A minibinder against the ClpX ATP-binding subunit

The surface covered by the binder was a largely helical face of ClpX, the ATP-binding subunit of the ATP-dependent Clp protease from Pseudomonadota. It consisted of a hydrophobic floor bordered by charged side chains, with a short N-terminal strand along one edge. The binder, a 70-residue miniprotein, laid its first and third helices across it.

Target sequence: MDLEFRDEALDAIAKKAMARKTGARGLRSIVEAALLDTMYDLPSMEDVEKVVIDESVIDGQSKPLLIYGKPEAQQASGE

Starting binder: SALVRFFNRLLNSIDYAEEHDPDKALRDFKRAAKKQKGIDPKIASAFVDFFTRLVPIIKTMKAEEAEEHE

Modelled complex:
Amino acid sequence: MDLEFRDEALDAIAKKAMARKTGARGLRSIVEAALLDTMYDLPSMEDVEKVVIDESVIDGQSKPLLIYGKPEAQQASGE
Amino acid sequence: SALVRFFNRLLNSIDYAEEHDPDKALRDFKRAAKKQKGIDPKIASAFVDFFTRLVPIIKTMKAEEAEEHE
Repeated sequence: MDLEFRDEALDAIAKKAMARKTGARGLRSIVEAALLDTMYDLPSMEDVEKVVIDESVIDGQSKPLLIYGKPEAQQASGE
Repeated sequence: SALVRFFNRLLNSIDYAEEHDPDKALRDFKRAAKKQKGIDPKIASAFVDFFTRLVPIIKTMKAEEAEEHE
């Protein structure tokens, strides 16, 4: 399983940290708040090839994008 | 779970980077990632990449705070 953090997600994290007026302080809390639920869920995901974290995940607007791998099962379609 | 424990280790490393030395925090986290068991190596590598990309952001924020006191 691949995990990707988009540049927009890193930008969103930086924006939130700057808005707190503590400079770099608080990045730990922002990352934890945005990603902890995903880390609880990852081990139970089946057939997921890639998970993508974007700005909307950092902002709490959506869940991560899940990209599923193709089943290798041979199906009798086209017979 | 091993993944949540490793994520908490990442969070502690970020905390150290904010307070002290971001380069040392990254080196120590990379070492921890190599020794971590029970985690997909691709996920461990993604966390290393994520922290690597955070370090320059942390450095920029710390440098801006220092300039504010001039």

All structures and binding outcomes here were predictions, with no affinity measurements behind them. Each step introduced substitutions into the incumbent, the best binder up to that point.

The short version for the first step, R53→T + I58→K, was likely worse binding. In helix 3, binder R53 had formed a salt bridge with target D7 and a hydrogen bond to the backbone of target F5, while resting against target L10. The shorter, uncharged threonine kept only the L10 contact. Lysine at 58 left target L27 for A24. Either loss could have mattered, and the starting design remained the incumbent.

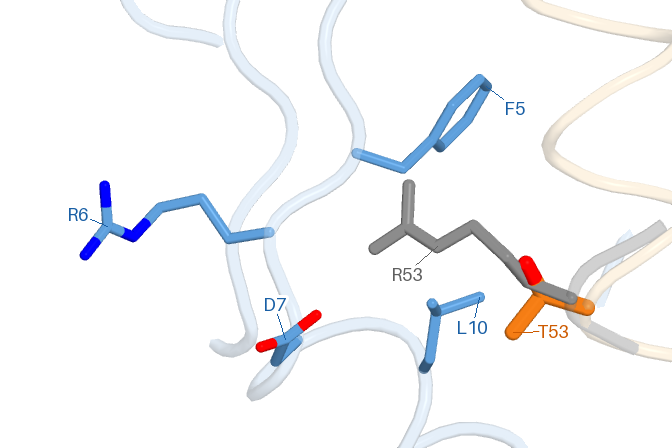
Binder R53→T beside target F5, R6, D7 and L10, with the old side chain gray, the new one orange and target residues blue. Here and below, any dashes link polar atoms that lie close in one sampled model; only those that persist from model to model count as bonds in the text.

In terms of predicted binding, F7→G + F50→L fell behind the incumbent. Binder F7, in helix 1, had spread over target V31, E32, L35, L36 and M39, whereas glycine only grazed M39. In helix 3, leucine at 50 held target F5 and L10 but lost I13 and V31. Both helices thus covered less of the hydrophobic floor, and glycine may also have loosened helix 1.

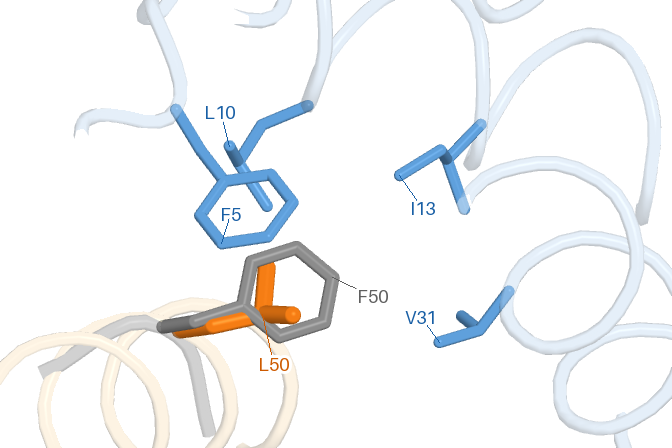
Binder F50→L with target F5, L10, I13 and V31.

According to the structural model, F7→I + D15→A decreased binding to the target. Isoleucine retained only target M39 from the ring's patch, suggesting that hydrophobic character without reach was insufficient. Further along helix 1, alanine at 15 almost lost touch with target R28, so the cost could have been shared.

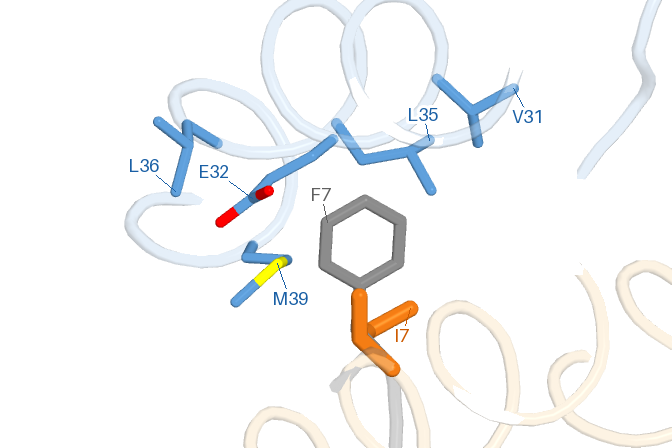
Binder F7→I with target V31, E32, L35, L36 and M39.

For F7→V + R53→Y, the computed verdict was unfavorable. Valine reached target L36 and M39 but left the rest of that patch. Tyrosine lay against target L10 without reproducing the arginine's salt bridge or backbone hydrogen bond. The salt bridge from binder K42 to target D2 also disappeared.

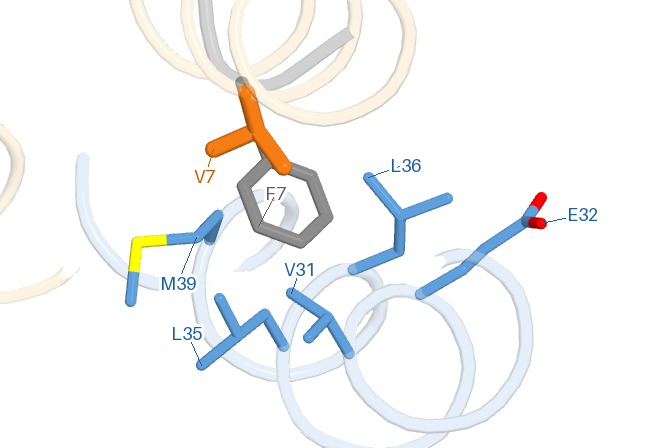
Binder F7→V with target V31, E32, L35, L36 and M39.

Under N12→Y + F50→L, predicted affinity held roughly steady, and the incumbent stayed. Binder N12 had only brushed target R28, and tyrosine found no lasting partner. Leucine at 50 again gave up target I13 and V31, this time without an evident penalty. A smaller hydrophobic residue therefore seemed tolerable there, which pointed to F7→G as the likelier cause of the second step's decline.

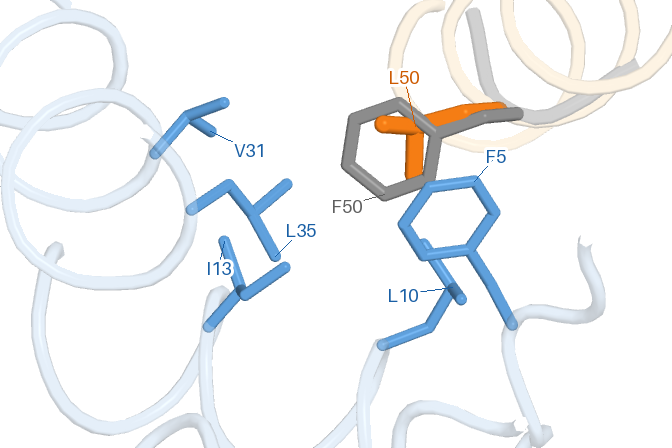
Binder F50→L with target F5, L10, I13, V31 and L35.

Placed in the incumbent, L11→Y + R53→W seemed unfavorable to modelled binding. Tyrosine at 11 met the same target residues as leucine, R28, V31 and E32, but binder L3 and V4 lost target M39, as though the extra bulk had shifted helix 1. Tryptophan at 53 covered target L10 and A14 at the price of the arginine's polar interactions.

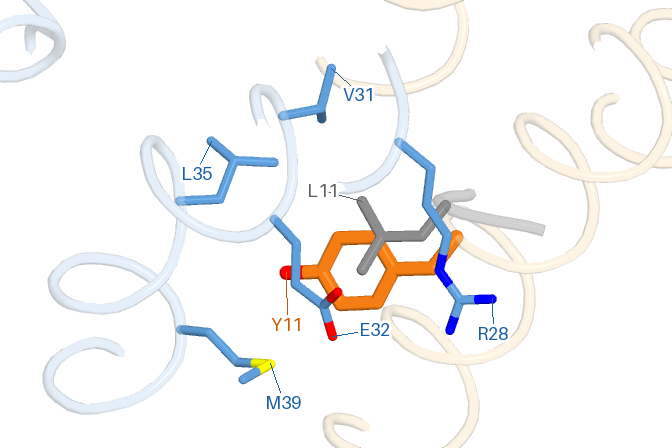
Binder L11→Y with target R28, V31, E32, L35 and M39.

For F50→W + R53→F, the prediction in short was weaker binding. Tryptophan kept all the original partners of position 50 and added target L35, while binder L54 and I57 came away from target L10. Phenylalanine at 53 could neither pair with target D7 nor donate a side-chain hydrogen bond. More aromatic surface apparently did not make up for these losses.

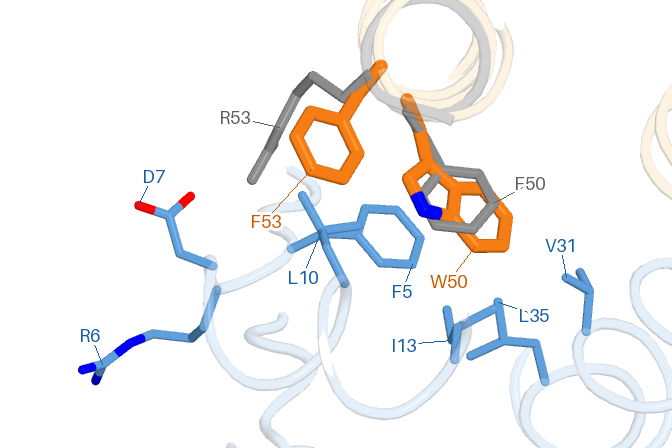
Binder F50→W + R53→F with target F5, D7, L10, I13, V31 and L35.

In terms of computed binding, F50→R + I57→W was a large retreat from the incumbent. Arginine at 50 held only target F5, abandoning L10, I13 and V31. Placing a charge among such nonpolar residues was probably costly. However, the tryptophan, against target A14, A17 and L27, may also have crowded helix 3, since binder M61 lost target A14 and A17. Binder R53 lost its backbone hydrogen bond as well.

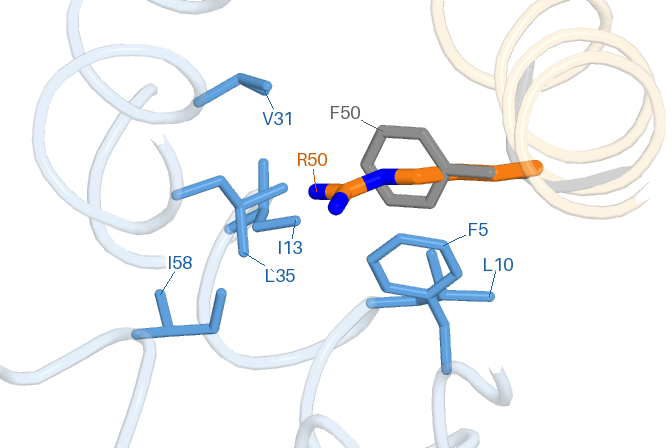
Binder F50→R with target F5, L10, I13, V31 and L35.

According to the model, L54→I + K62→Y left binding essentially unaffected, and neither substitution was kept. Isoleucine preserved the contact with target L10 and added L27, while binder I57 lost target L10, so the packing appeared mostly redistributed. Binder position 62 was peripheral: lysine had skimmed target A24, and tyrosine made no stable contact.

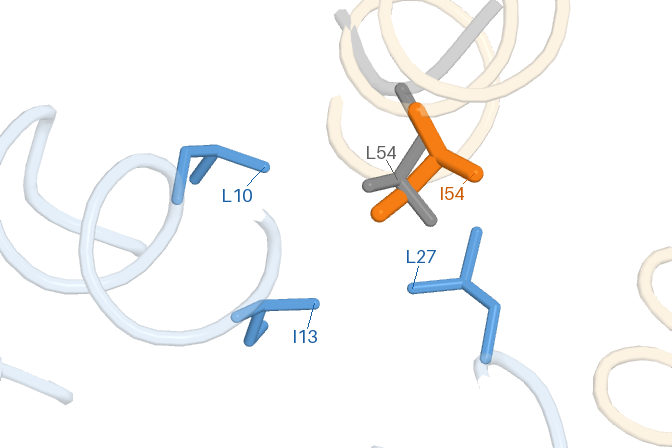
Binder L54→I with target L10, I13 and L27.

The predicted verdict on F50→Y + R53→K was unfavorable. Lysine preserved the salt bridge to target D7 but not the hydrogen bond to the target F5 backbone, hinting that arginine's branched guanidinium group offered more than charge. Tyrosine lost target V31 and brought a hydroxyl into nonpolar surroundings, an equally plausible liability.

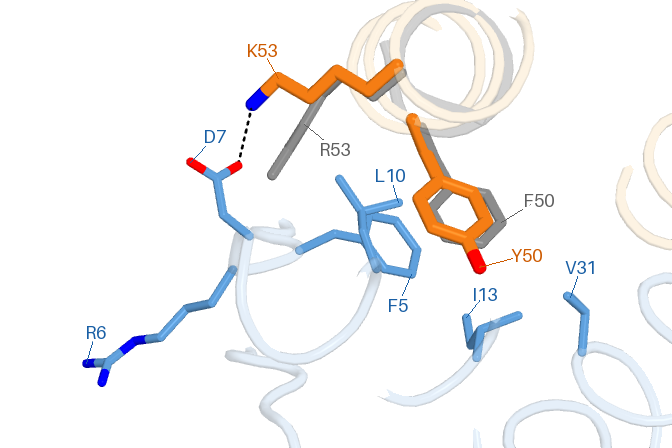
Binder F50→Y + R53→K with target F5, D7, L10, I13 and V31.

Under A46→I + L54→A, expected affinity dropped sharply. Isoleucine at 46 touched F5 as well as L3 on the target strand, but binder D40 and K42 lost their hold on target M1. Alanine at 54 no longer reached target L10. Added bulk beside the strand and a gap further along helix 3 could both have contributed.

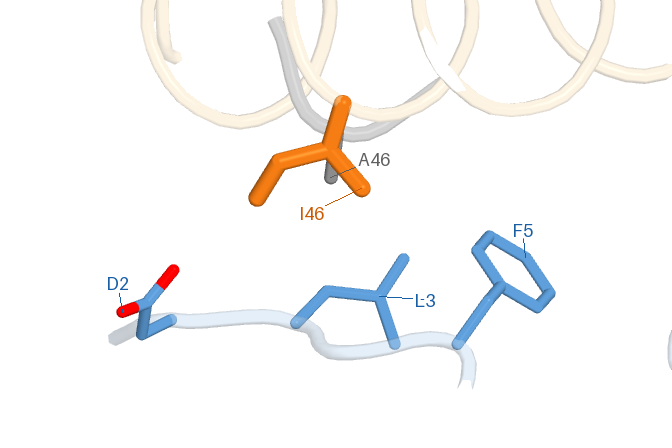
Binder A46→I with target D2, L3 and F5.

Introduced into the incumbent, F47→I + E64→I appeared favorable to predicted binding, and this variant took over. Isoleucine at 47 kept target M39 while releasing L3 and F5, and binder F50 gained target L35. At 64, a glutamate without a steady partner became an isoleucine lightly touching target M18. The smaller residue at 47 may have let helix 3 settle differently, but the contacts did not clearly explain the gain.

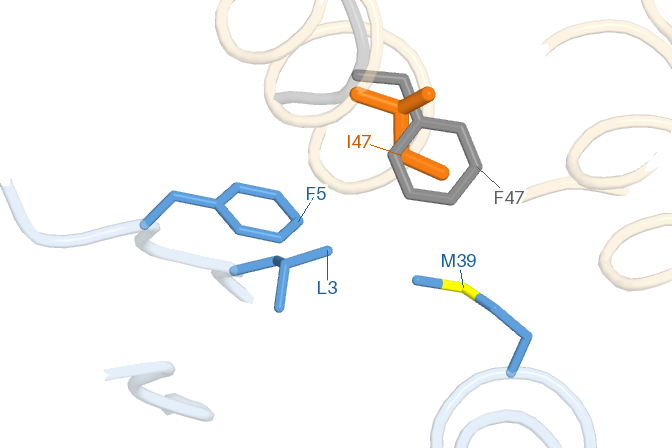
Binder F47→I with target L3, F5 and M39.

The short version for A46→Y + R53→I was far worse predicted binding. No reliable bound arrangement emerged, so there were no new contacts to interpret. Binder A46 had sat against target L3, where a tyrosine might not have fitted, and isoleucine could not supply the polar interactions of binder R53.

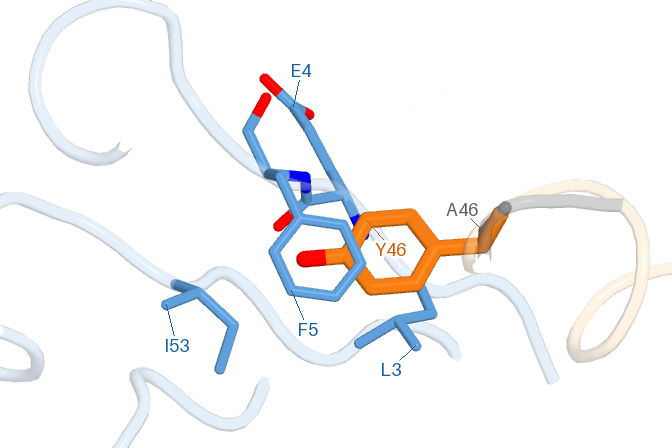
Binder A46→Y, laid onto the incumbent's pose, with target L3, E4 and F5.

In terms of modelled binding, R53→L + I58→M was a setback. Methionine maintained the contact with target L27, whereas leucine kept target L10 but lost the links to D7 and the F5 backbone. This made position 53 the more likely source of the decline, consistent with its earlier replacements.

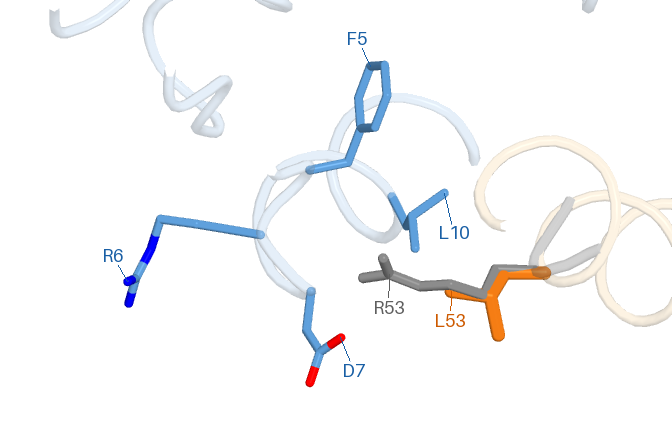
Binder R53→L with target F5, R6, D7 and L10.

According to the structural model, D15→W + E70→Q increased binding, and the pair was carried forward. In the incumbent, binder D15 had formed a salt bridge with target R28, which tryptophan scarcely touched. The binder's terminal residue, 70, had no steady contact in either form. The contacts did not account for the result, although removing negative charge might have helped against a target that was acidic overall.

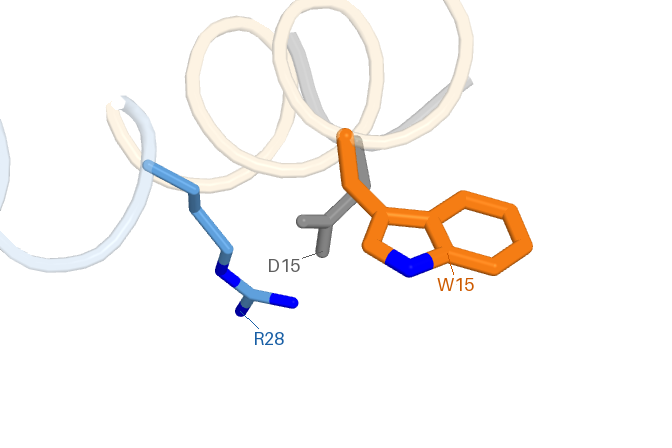
Binder D15→W with target R28.

For W15→D + E18→A, the computed verdict was favorable, giving a new incumbent. The restored aspartate regained its salt bridge with target R28. Binder E18 had lain against target A24, R25 and L27 and hydrogen-bonded to the backbone of L27 and R28, while alanine touched only A24. Binder N12 now hydrogen-bonded to target R28, and binder E19 reached target R25. Because position 15 had simply reverted, the advance over the F47→I + E64→I design lay in E18→A + E70→Q. Alanine may have spared the cost of partly burying a carboxylate.

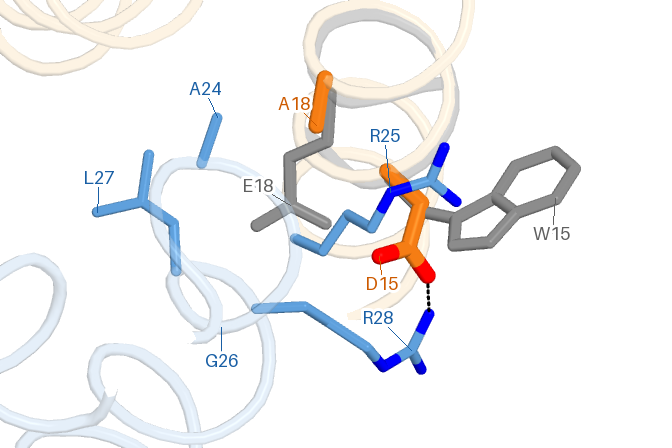
Binder W15→D + E18→A with target A24, R25, G26, L27 and R28.

Under L11→Y + I14→Q, predicted affinity fell steeply, and the incumbent stood. Binder I14 had nestled against target L27, R28 and V31. Glutamine lost L27 and put a polar amide on a largely hydrophobic surface. Tyrosine at 11 added target M39, but binder L3 lost that residue and binder F7 lost target V31 and E32. As in the earlier variant containing L11→Y, helix 1 seemed to have been displaced.

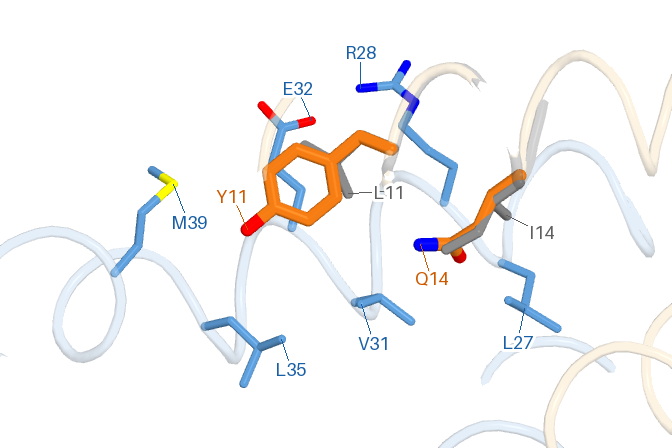
Binder L11→Y + I14→Q with target L27, R28, V31, E32, L35 and M39.

The best design in the series carried E18→A + F47→I + E64→I + E70→Q. It ranked far above the start in predicted binding, and its interface was modelled with confidence.

Final binder: SALVRFFNRLLNSIDYAAEHDPDKALRDFKRAAKKQKGIDPKIASAIVDFFTRLVPIIKTMKAIEAEEHQ

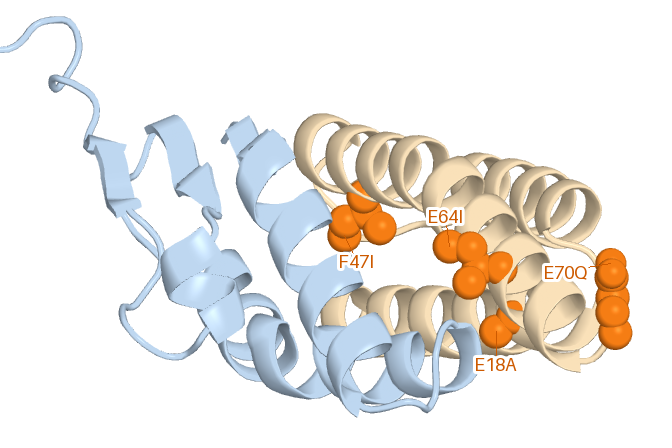
The final complex, with the target pale blue, the binder pale orange and side chains differing from the start as orange spheres.

Overall, the predictions favored two helices presenting closely fitted hydrophobic side chains, although the paired substitutions left each positional preference an inference. On binder helix 1, that meant the broad ring of F7 and the aliphatic L11 and I14, with L3 and V4 around target M39. On helix 3, it meant phenylalanine or leucine at 50 and leucine or isoleucine at 54, with binder I57, I58 and M61 continuing the stripe. Isoleucines at 47 and 64 were favored together, finally meeting target M39 and M18 respectively.

At the rim, the predictions favored arginine at binder position 53, engaging both target D7 and the F5 backbone, and every variant that replaced it fared worse. They also favored alanine at binder positions 18 and 46. In the best design, binder D15 and E19 paired with target R28 and R25, though the D15 bridge appeared dispensable. The changes to avoid were shrinking binder residues 7 or 54, adding bulk at 11 or 46, and putting a charge at 50 or a polar group at 14.